# Side-chain changes in a minibinder against FliG

The target is the flagellar motor switch protein FliG from Sporomusaceae.

Target sequence: MTPLEKVAIFLVSIGLETGQRIIALMDTSEINAVVPQIRSLTEISPEMQGIVWDEFKELGYEAQMNPVETLTVIRFLFNGSRIRYPY

Starting binder sequence: PSEEEREERKKRVAEIGERIGKEIIREMEEVEEVTDQDKKDTMFVVGVAAAIVAEQNPNVFEMSDDELVEKVKYQLGVIFFVFKLLSGN

Structure prediction before any mutation:
Amino acid sequence: MTPLEKVAIFLVSIGLETGQRIIALMDTSEINAVVPQIRSLTEISPEMQGIVWDEFKELGYEAQMNPVETLTVIRFLFNGSRIRYPY
Amino acid sequence: PSEEEREERKKRVAEIGERIGKEIIREMEEVEEVTDQDKKDTMFVVGVAAAIVAEQNPNVFEMSDDELVEKVKYQLGVIFFVFKLLSGN
Repeated sequence: MTPLEKVAIFLVSIGLETGQRIIALMDTSEINAVVPQIRSLTEISPEMQGIVWDEFKELGYEAQMNPVETLTVIRFLFNGSRIRYPY
Repeated sequence: PSEEEREERKKRVAEIGERIGKEIIREMEEVEEVTDQDKKDTMFVVGVAAAIVAEQNPNVFEMSDDELVEKVKYQLGVIFFVFKLLSGN
């Protein structure tokens, strides 16, 4: 499963309103990559959802984040979050 | 709900977000060189998380500070996960 597929599945899983708020933080290149992935989702299997949610939970971001990693992600978000193609 | 009521919910959760953002900044400063721009960016993204929580929870004034902290941290984690995946790191 590619990173873009994971993002698409995750955004749908958390709900349309929250997903839209997060998409609003993306630059144009990211939107052009992510939105078609979301639109191509016809059905998300429980297995696919479980893989993505397990990855989220393993990172532990919802409870505690490593400060170095936190700074890295913030800098990525605001310095042009460029598309990372799945290869 | 009136526009005034919505703004009051946002203010309540934004106060919680401000506390979380300052804590995150202190933690980063312990281990890295953090610029003024980094601090502004941190407060902005935490503010987005807080706004989401305010929108999702019309009962904000019935919730404890600890409950709101948990929800804002959760939303922040959701945002960071998305951008971590996009970064390829």

All structures and binding outcomes described here are computational predictions, not experimental observations.

## Trial 1. Glu70Lys

Binder Glu70, in helix 3, has no stable contact with the target. What Glu70Lys produces is essentially unaltered predicted binding. The lysine also finds no partner, which probably explains why charge reversal is tolerated. The starting sequence remains the working design.

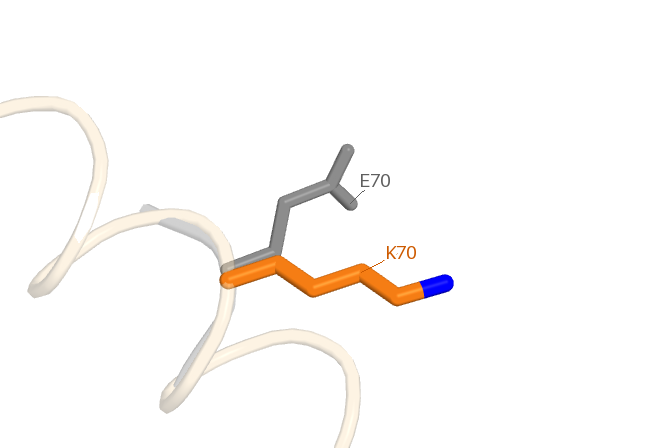
Glu70Lys, with the old side chain gray and the new one orange; target residues, blue in other close-ups, are too distant to appear. Only one of the repeated predictions is pictured each time, with dashes for its possible hydrogen bonds; a bond that most other predictions lack is treated as absent in the text.

## Trial 2. Gln75Ser

Binder Gln75, in helix 3, grazes target Thr18. Gln75Ser appears to be a non-event for modelled binding and is not kept. Serine loses this apparently dispensable contact, while binder Phe44 gains one with target Leu25.

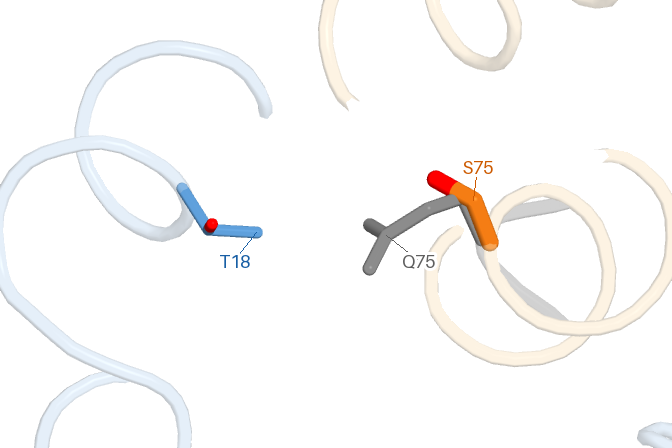
Gln75Ser beside target Thr18.

## Trial 3. Glu27Val

Here Glu27Val is examined, at a helix 1 position that lightly contacts target Pro67. Predicted binding is greatly diminished, and the change is dropped. Valine has no lasting contact and the binder shifts, separating its Met28 from target Thr70 and its Phe80 from target Met65. That displacement may matter more than the small local loss.

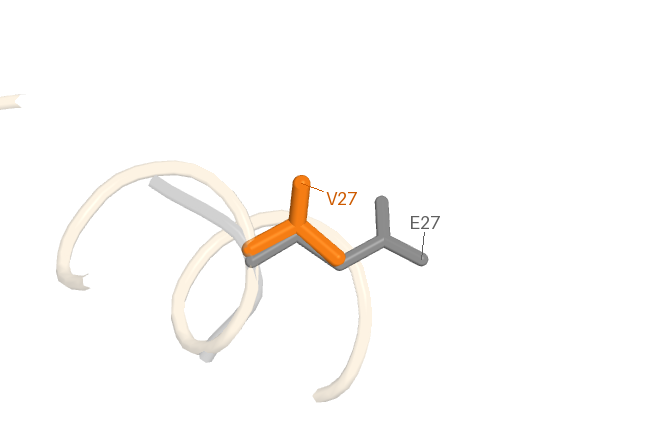
Glu27Val, with the previous binder superimposed on the new pose.

## Trial 4. Asp41Val+Glu55Ile+Gln75Thr

In binder helix 2, Asp41 rests against target Phe78 and Glu55 forms a salt bridge with target Arg21; binder Gln75 grazes target Thr18. The model estimates that the three changes diminish binding, so they are discarded. Val41 reaches target Ile74 as well as Phe78, but Ile55 only brushes Arg21 and Thr75 has no steady partner. Losing the ion pair may outweigh the added nonpolar contact, although no change is tested alone.

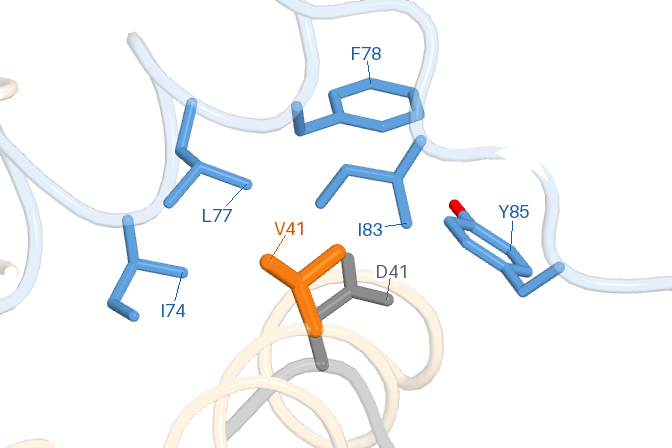
Asp41Val among target Ile74, Leu77, Phe78, Ile83 and Tyr85.

## Trial 5. Asp38Glu+Asp41Asn+Asn89Gln

Binder Asp38, in helix 2, touches target Leu71 and pairs with target Arg75. Binder Asp41 lies against target Phe78, and the terminal Asn89 has no stable contact. The combination is a predicted gain for binding and becomes the working design.

Glu38 keeps the salt bridge and now packs against Arg75, which also pairs with binder Glu32. Asn41 stays on Phe78, and Gln89 reaches target Pro3. The longer glutamate may help surround Arg75 with negative charge, but the three contributions cannot be separated.

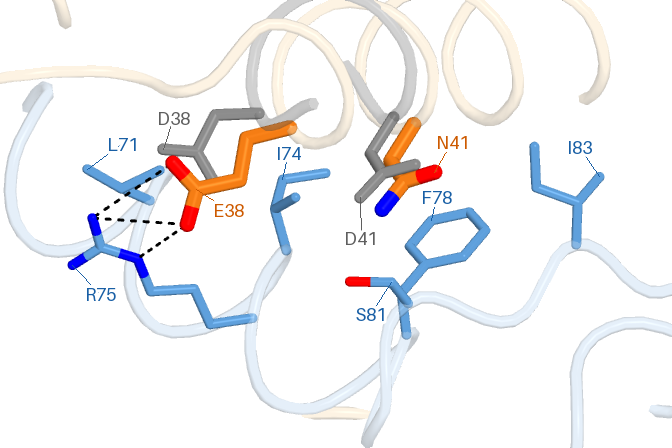
Asp41Asn and Asp38Glu with nearby target residues, including Leu71, Ile74, Arg75 and Phe78.

## Trial 6. Gly47Ser

Binder Gly47, in helix 2, makes no persistent target contact. Gly47Ser leaves an about equally good binder in the prediction and is not adopted. Serine likewise stays off the interface, so its hydroxyl probably has little to contribute.

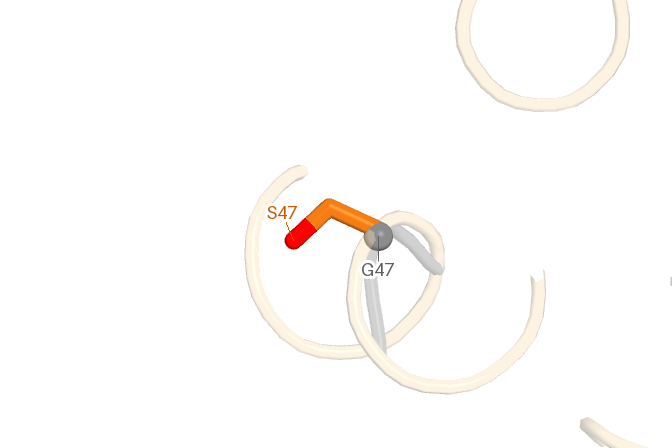
Gly47Ser, with no target residue close enough to show.

## Trial 7. Glu23Arg

Binder Glu23, in helix 1, has no steady partner on the target. What Glu23Arg produces is much tighter predicted binding, and it joins the working design.

Arg23 has no steady partner either. Elsewhere, binder Thr42 and Ala51 gain packing with target Ile74 and Arg21, respectively, while binder Met28 and Val45 lose some contacts. An effect on long-range electrostatics or helix positioning is possible, but the contacts do not explain so large a gain.

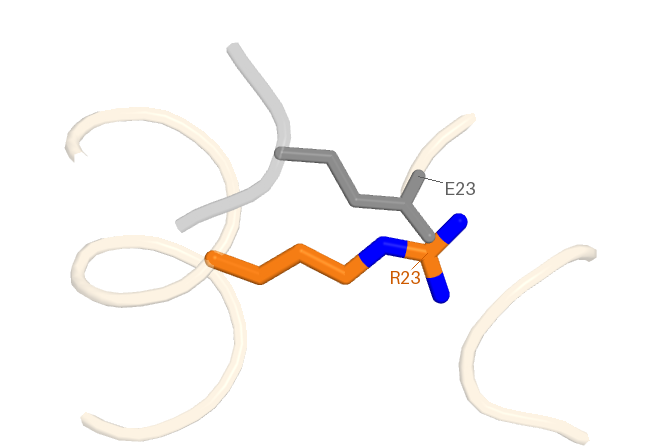
Glu23Arg, with no target residue in drawing range.

## Trial 8. Thr42Lys+Gly77Asn+Gln89Asn

Binder Thr42 packs against target Ile74. Binder Gly77, in helix 3, skims target Phe56, Tyr61 and Met65, and binder Gln89 now only grazes target Pro3. Together the changes appear to be a large loss for modelled binding and are rejected.

Lys42 retains Ile74, Asn77 presses against Phe56 and Tyr61, and Asn89 disengages. Hydrogen bonds from binder Glu33 to target Arg75 and binder Lys73 to target Gln64 disappear. Crowding at position 77 or a charge beside nonpolar Ile74 could be responsible.

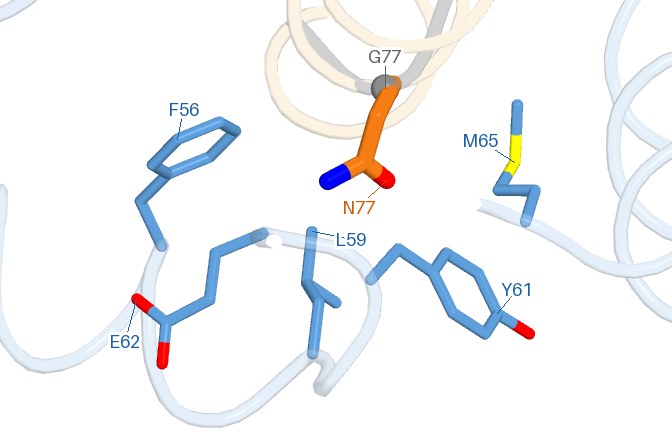
Gly77Asn facing target Phe56, Leu59, Tyr61, Glu62 and Met65.

## Trial 9. Val31Trp+Glu32Phe+Glu38Leu

Here three hydrophobic replacements are examined. Binder Val31, in helix 1, contacts target Pro67 and Val68. The binder's loop residue Glu32 touches target Leu71 and, like binder Glu38, forms a salt bridge with target Arg75. Predicted binding is sharply diminished, and the working design stands.

The variant cannot be placed reliably on the target, so its contacts are unknown. Removing both acidic partners of Arg75 is a plausible cause, as is the added aromatic bulk.

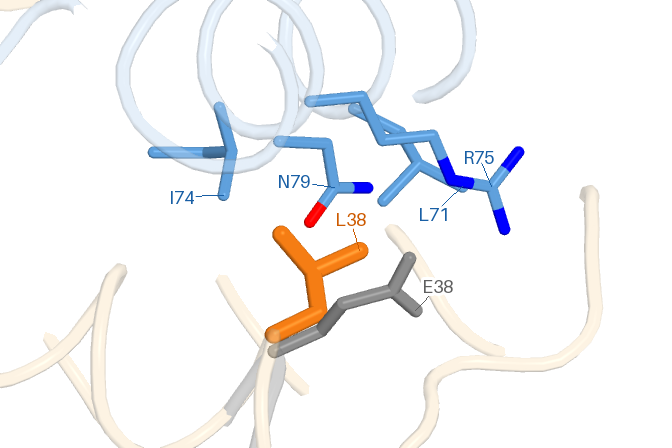
Glu38Leu, overlaid on the earlier design's pose, with target Leu71, Ile74, Arg75 and Asn79.

## Trial 10. Glu55Gln+Phe81Gly+Phe83Trp

Binder Glu55 pairs with target Arg21 while lying near target Glu17. In binder helix 3, Phe81 contacts target Phe10, Val52, Glu55, Phe56 and Leu59, and Phe83 contacts target Leu25, Met26, Leu77, Arg82 and Ile83. The model estimates that the changes greatly weaken binding, and none is retained.

Gln55 moves to target Ile14 and Trp83 still meets a broad nonpolar surface, but Gly81 makes only glancing contacts. Losing the Phe81 ring probably leaves a hydrophobic patch uncovered, and glycine may loosen the helix, though the other changes could contribute.

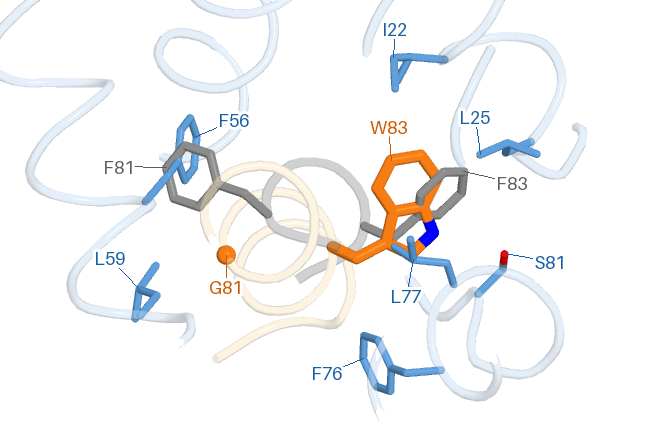
Phe83Trp and Phe81Gly with target residues including Ile22, Leu25, Phe56, Leu59, Phe76 and Leu77.

## Trial 11. Ile52Val

Binder Ile52, in helix 2, lies against target Thr18 and Arg21. Ile52Val is predicted to be binding-neutral and is not carried forward. Valine preserves both contacts, suggesting that the extra carbon of isoleucine is unnecessary.

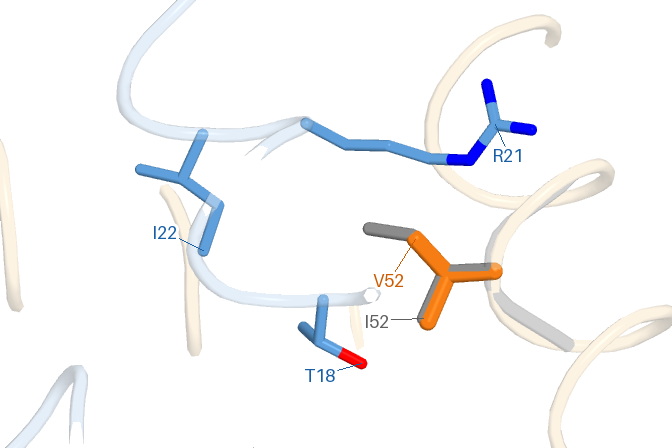
Ile52Val beside target Thr18, Arg21 and Ile22.

## Trial 12. Thr42Ile+Tyr74Leu+Phe83Leu

Binder Thr42 touches target Ile74, binder Tyr74 touches target Phe56 and Glu62, and binder Phe83 occupies the patch around target Leu25, Met26 and Leu77. The changes leave a weaker predicted binder and are set aside.

Ile42 and Leu74 keep the same partners, but Leu83 retains only target Leu77 and Ile83. Binder helix 1 also loses packing with target Pro67 and Val68. Leucine may be too small to span the Phe83 site, although its effect is not isolated.

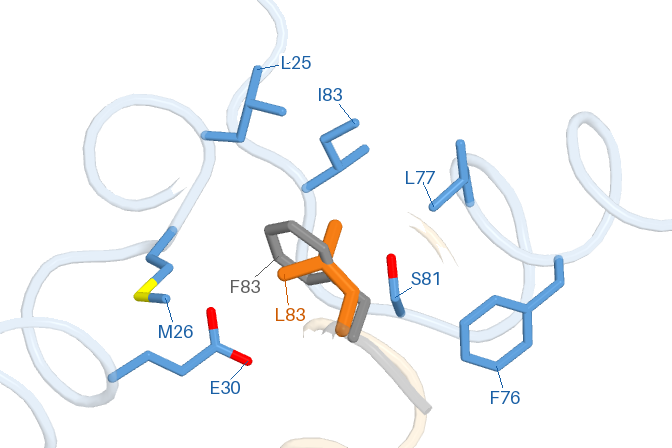
Phe83Leu with surrounding target residues, including Leu25, Met26, Leu77 and Ile83.

## Trial 13. Glu70Lys

In the current working design, binder Glu70 lightly touches target Gln64. What Glu70Lys produces in this background is again little difference in computed binding, and it is not kept. Lysine makes the same marginal contact. Binder Lys73 loses its hydrogen bond to Gln64, suggesting that this bond is not essential.

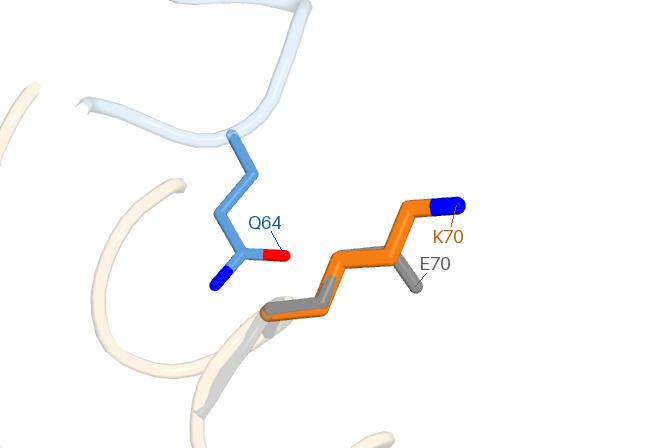
Glu70Lys near target Gln64.

## Trial 14. Glu55Lys

Binder Glu55 bridges to target Arg21 but sits near the like-charged target Glu17. Glu55Lys appears inconsequential for predicted binding, and glutamate stays. Lysine bridges to Glu17 and sits near Arg21, so it probably exchanges one balance of attraction and repulsion for another.

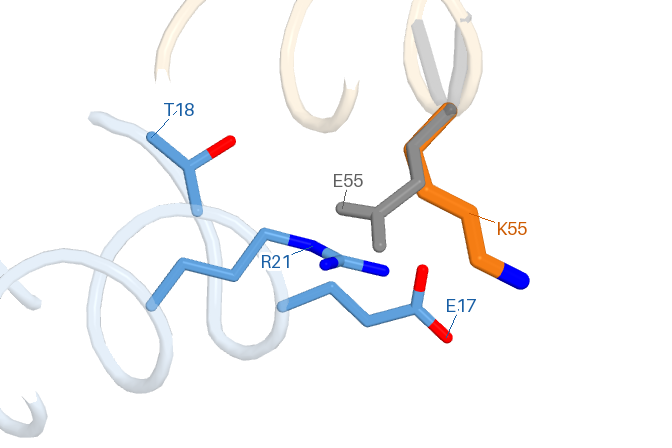
Glu55Lys with target Glu17, Thr18 and Arg21.

## Trial 15. Phe80Asn

Here Phe80Asn is examined, replacing a helix 3 ring that contacts target Leu59, Tyr61, Val73 and Phe76. Modelled binding is essentially unaffected, and the working design keeps Phe80. Asparagine retains only Val73; the contacts do not explain why so much packing can be spared.

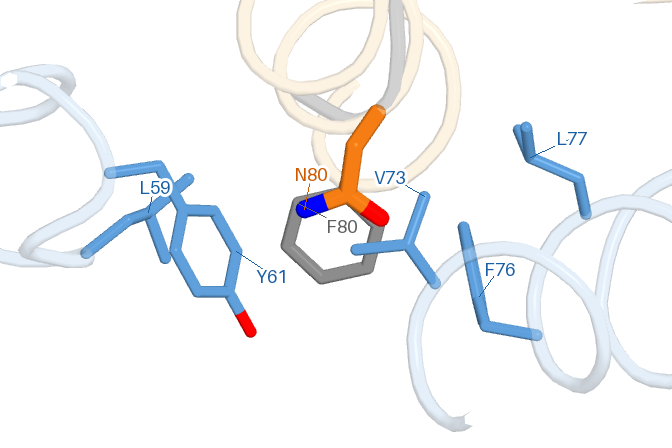
Phe80Asn among target Leu59, Tyr61, Val73, Phe76 and Leu77.

## Trial 16. Phe44Met

Binder Phe44, in helix 2, contacts target Leu25, Phe78, Ile83, Tyr85 and Pro86. Phe44Met leaves a binder of similar predicted strength and is not adopted. Methionine keeps only Leu25. Most of the lost partners lie in a target loop, where packing may contribute little.

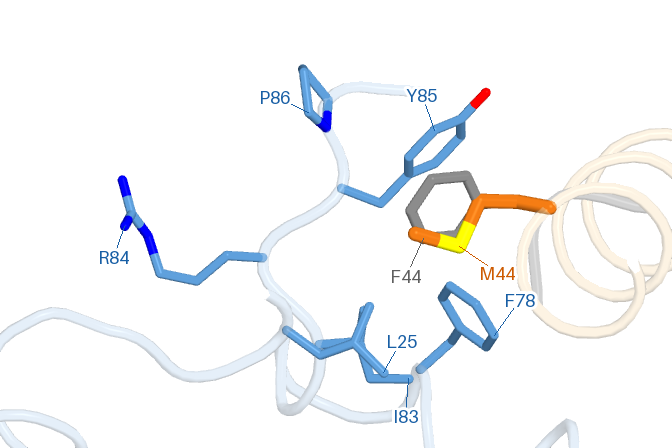
Phe44Met with target Leu25, Phe78 and Ile83 through Pro86.

## Final design and target preferences

The best design carries Glu23Arg+Asp38Glu+Asp41Asn+Asn89Gln, from trials 5 and 7. It is predicted to bind far better than the starting design, with a confidently modelled interface.

Final binder sequence: PSEEEREERKKRVAEIGERIGKRIIREMEEVEEVTDQEKKNTMFVVGVAAAIVAEQNPNVFEMSDDELVEKVKYQLGVIFFVFKLLSGQ

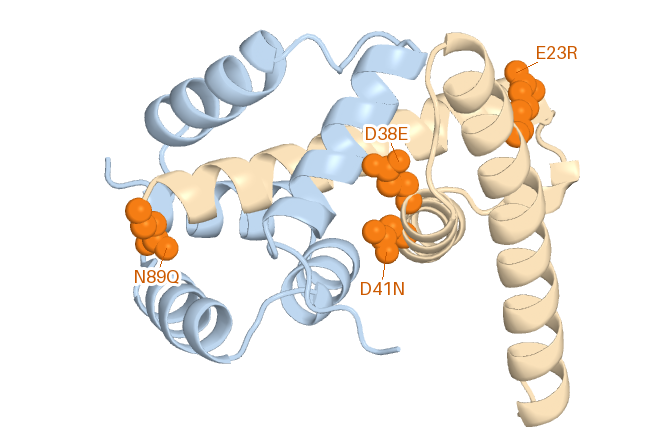
The final complex, with the target pale blue, the binder pale orange and side chains that differ from the start as orange spheres.

The predictions favor a hydrophobic face on binder helix 3, with Phe81 against target Phe10, Phe56 and Leu59, and Phe83 against target Leu25, Met26 and Leu77. Binder Val78, Ile79, Val82, Leu85 and Leu86 extend that face but are untested. They also favor acidic side chains at binder positions 32 and 38 around target Arg75, and arginine at binder position 23, the only individually isolated gain. Binder positions 44, 47, 52, 55, 70, 75 and 80 tolerate the single changes tried, with either charge accepted at 55.

The predictions disfavor valine at binder position 27. On the less specific evidence of combined changes, they also argue against shrinking Phe81 or Phe83, making the partners of target Arg75 hydrophobic, enlarging binder Gly77 while charging Thr42, and making binder positions 41 and 55 nonpolar.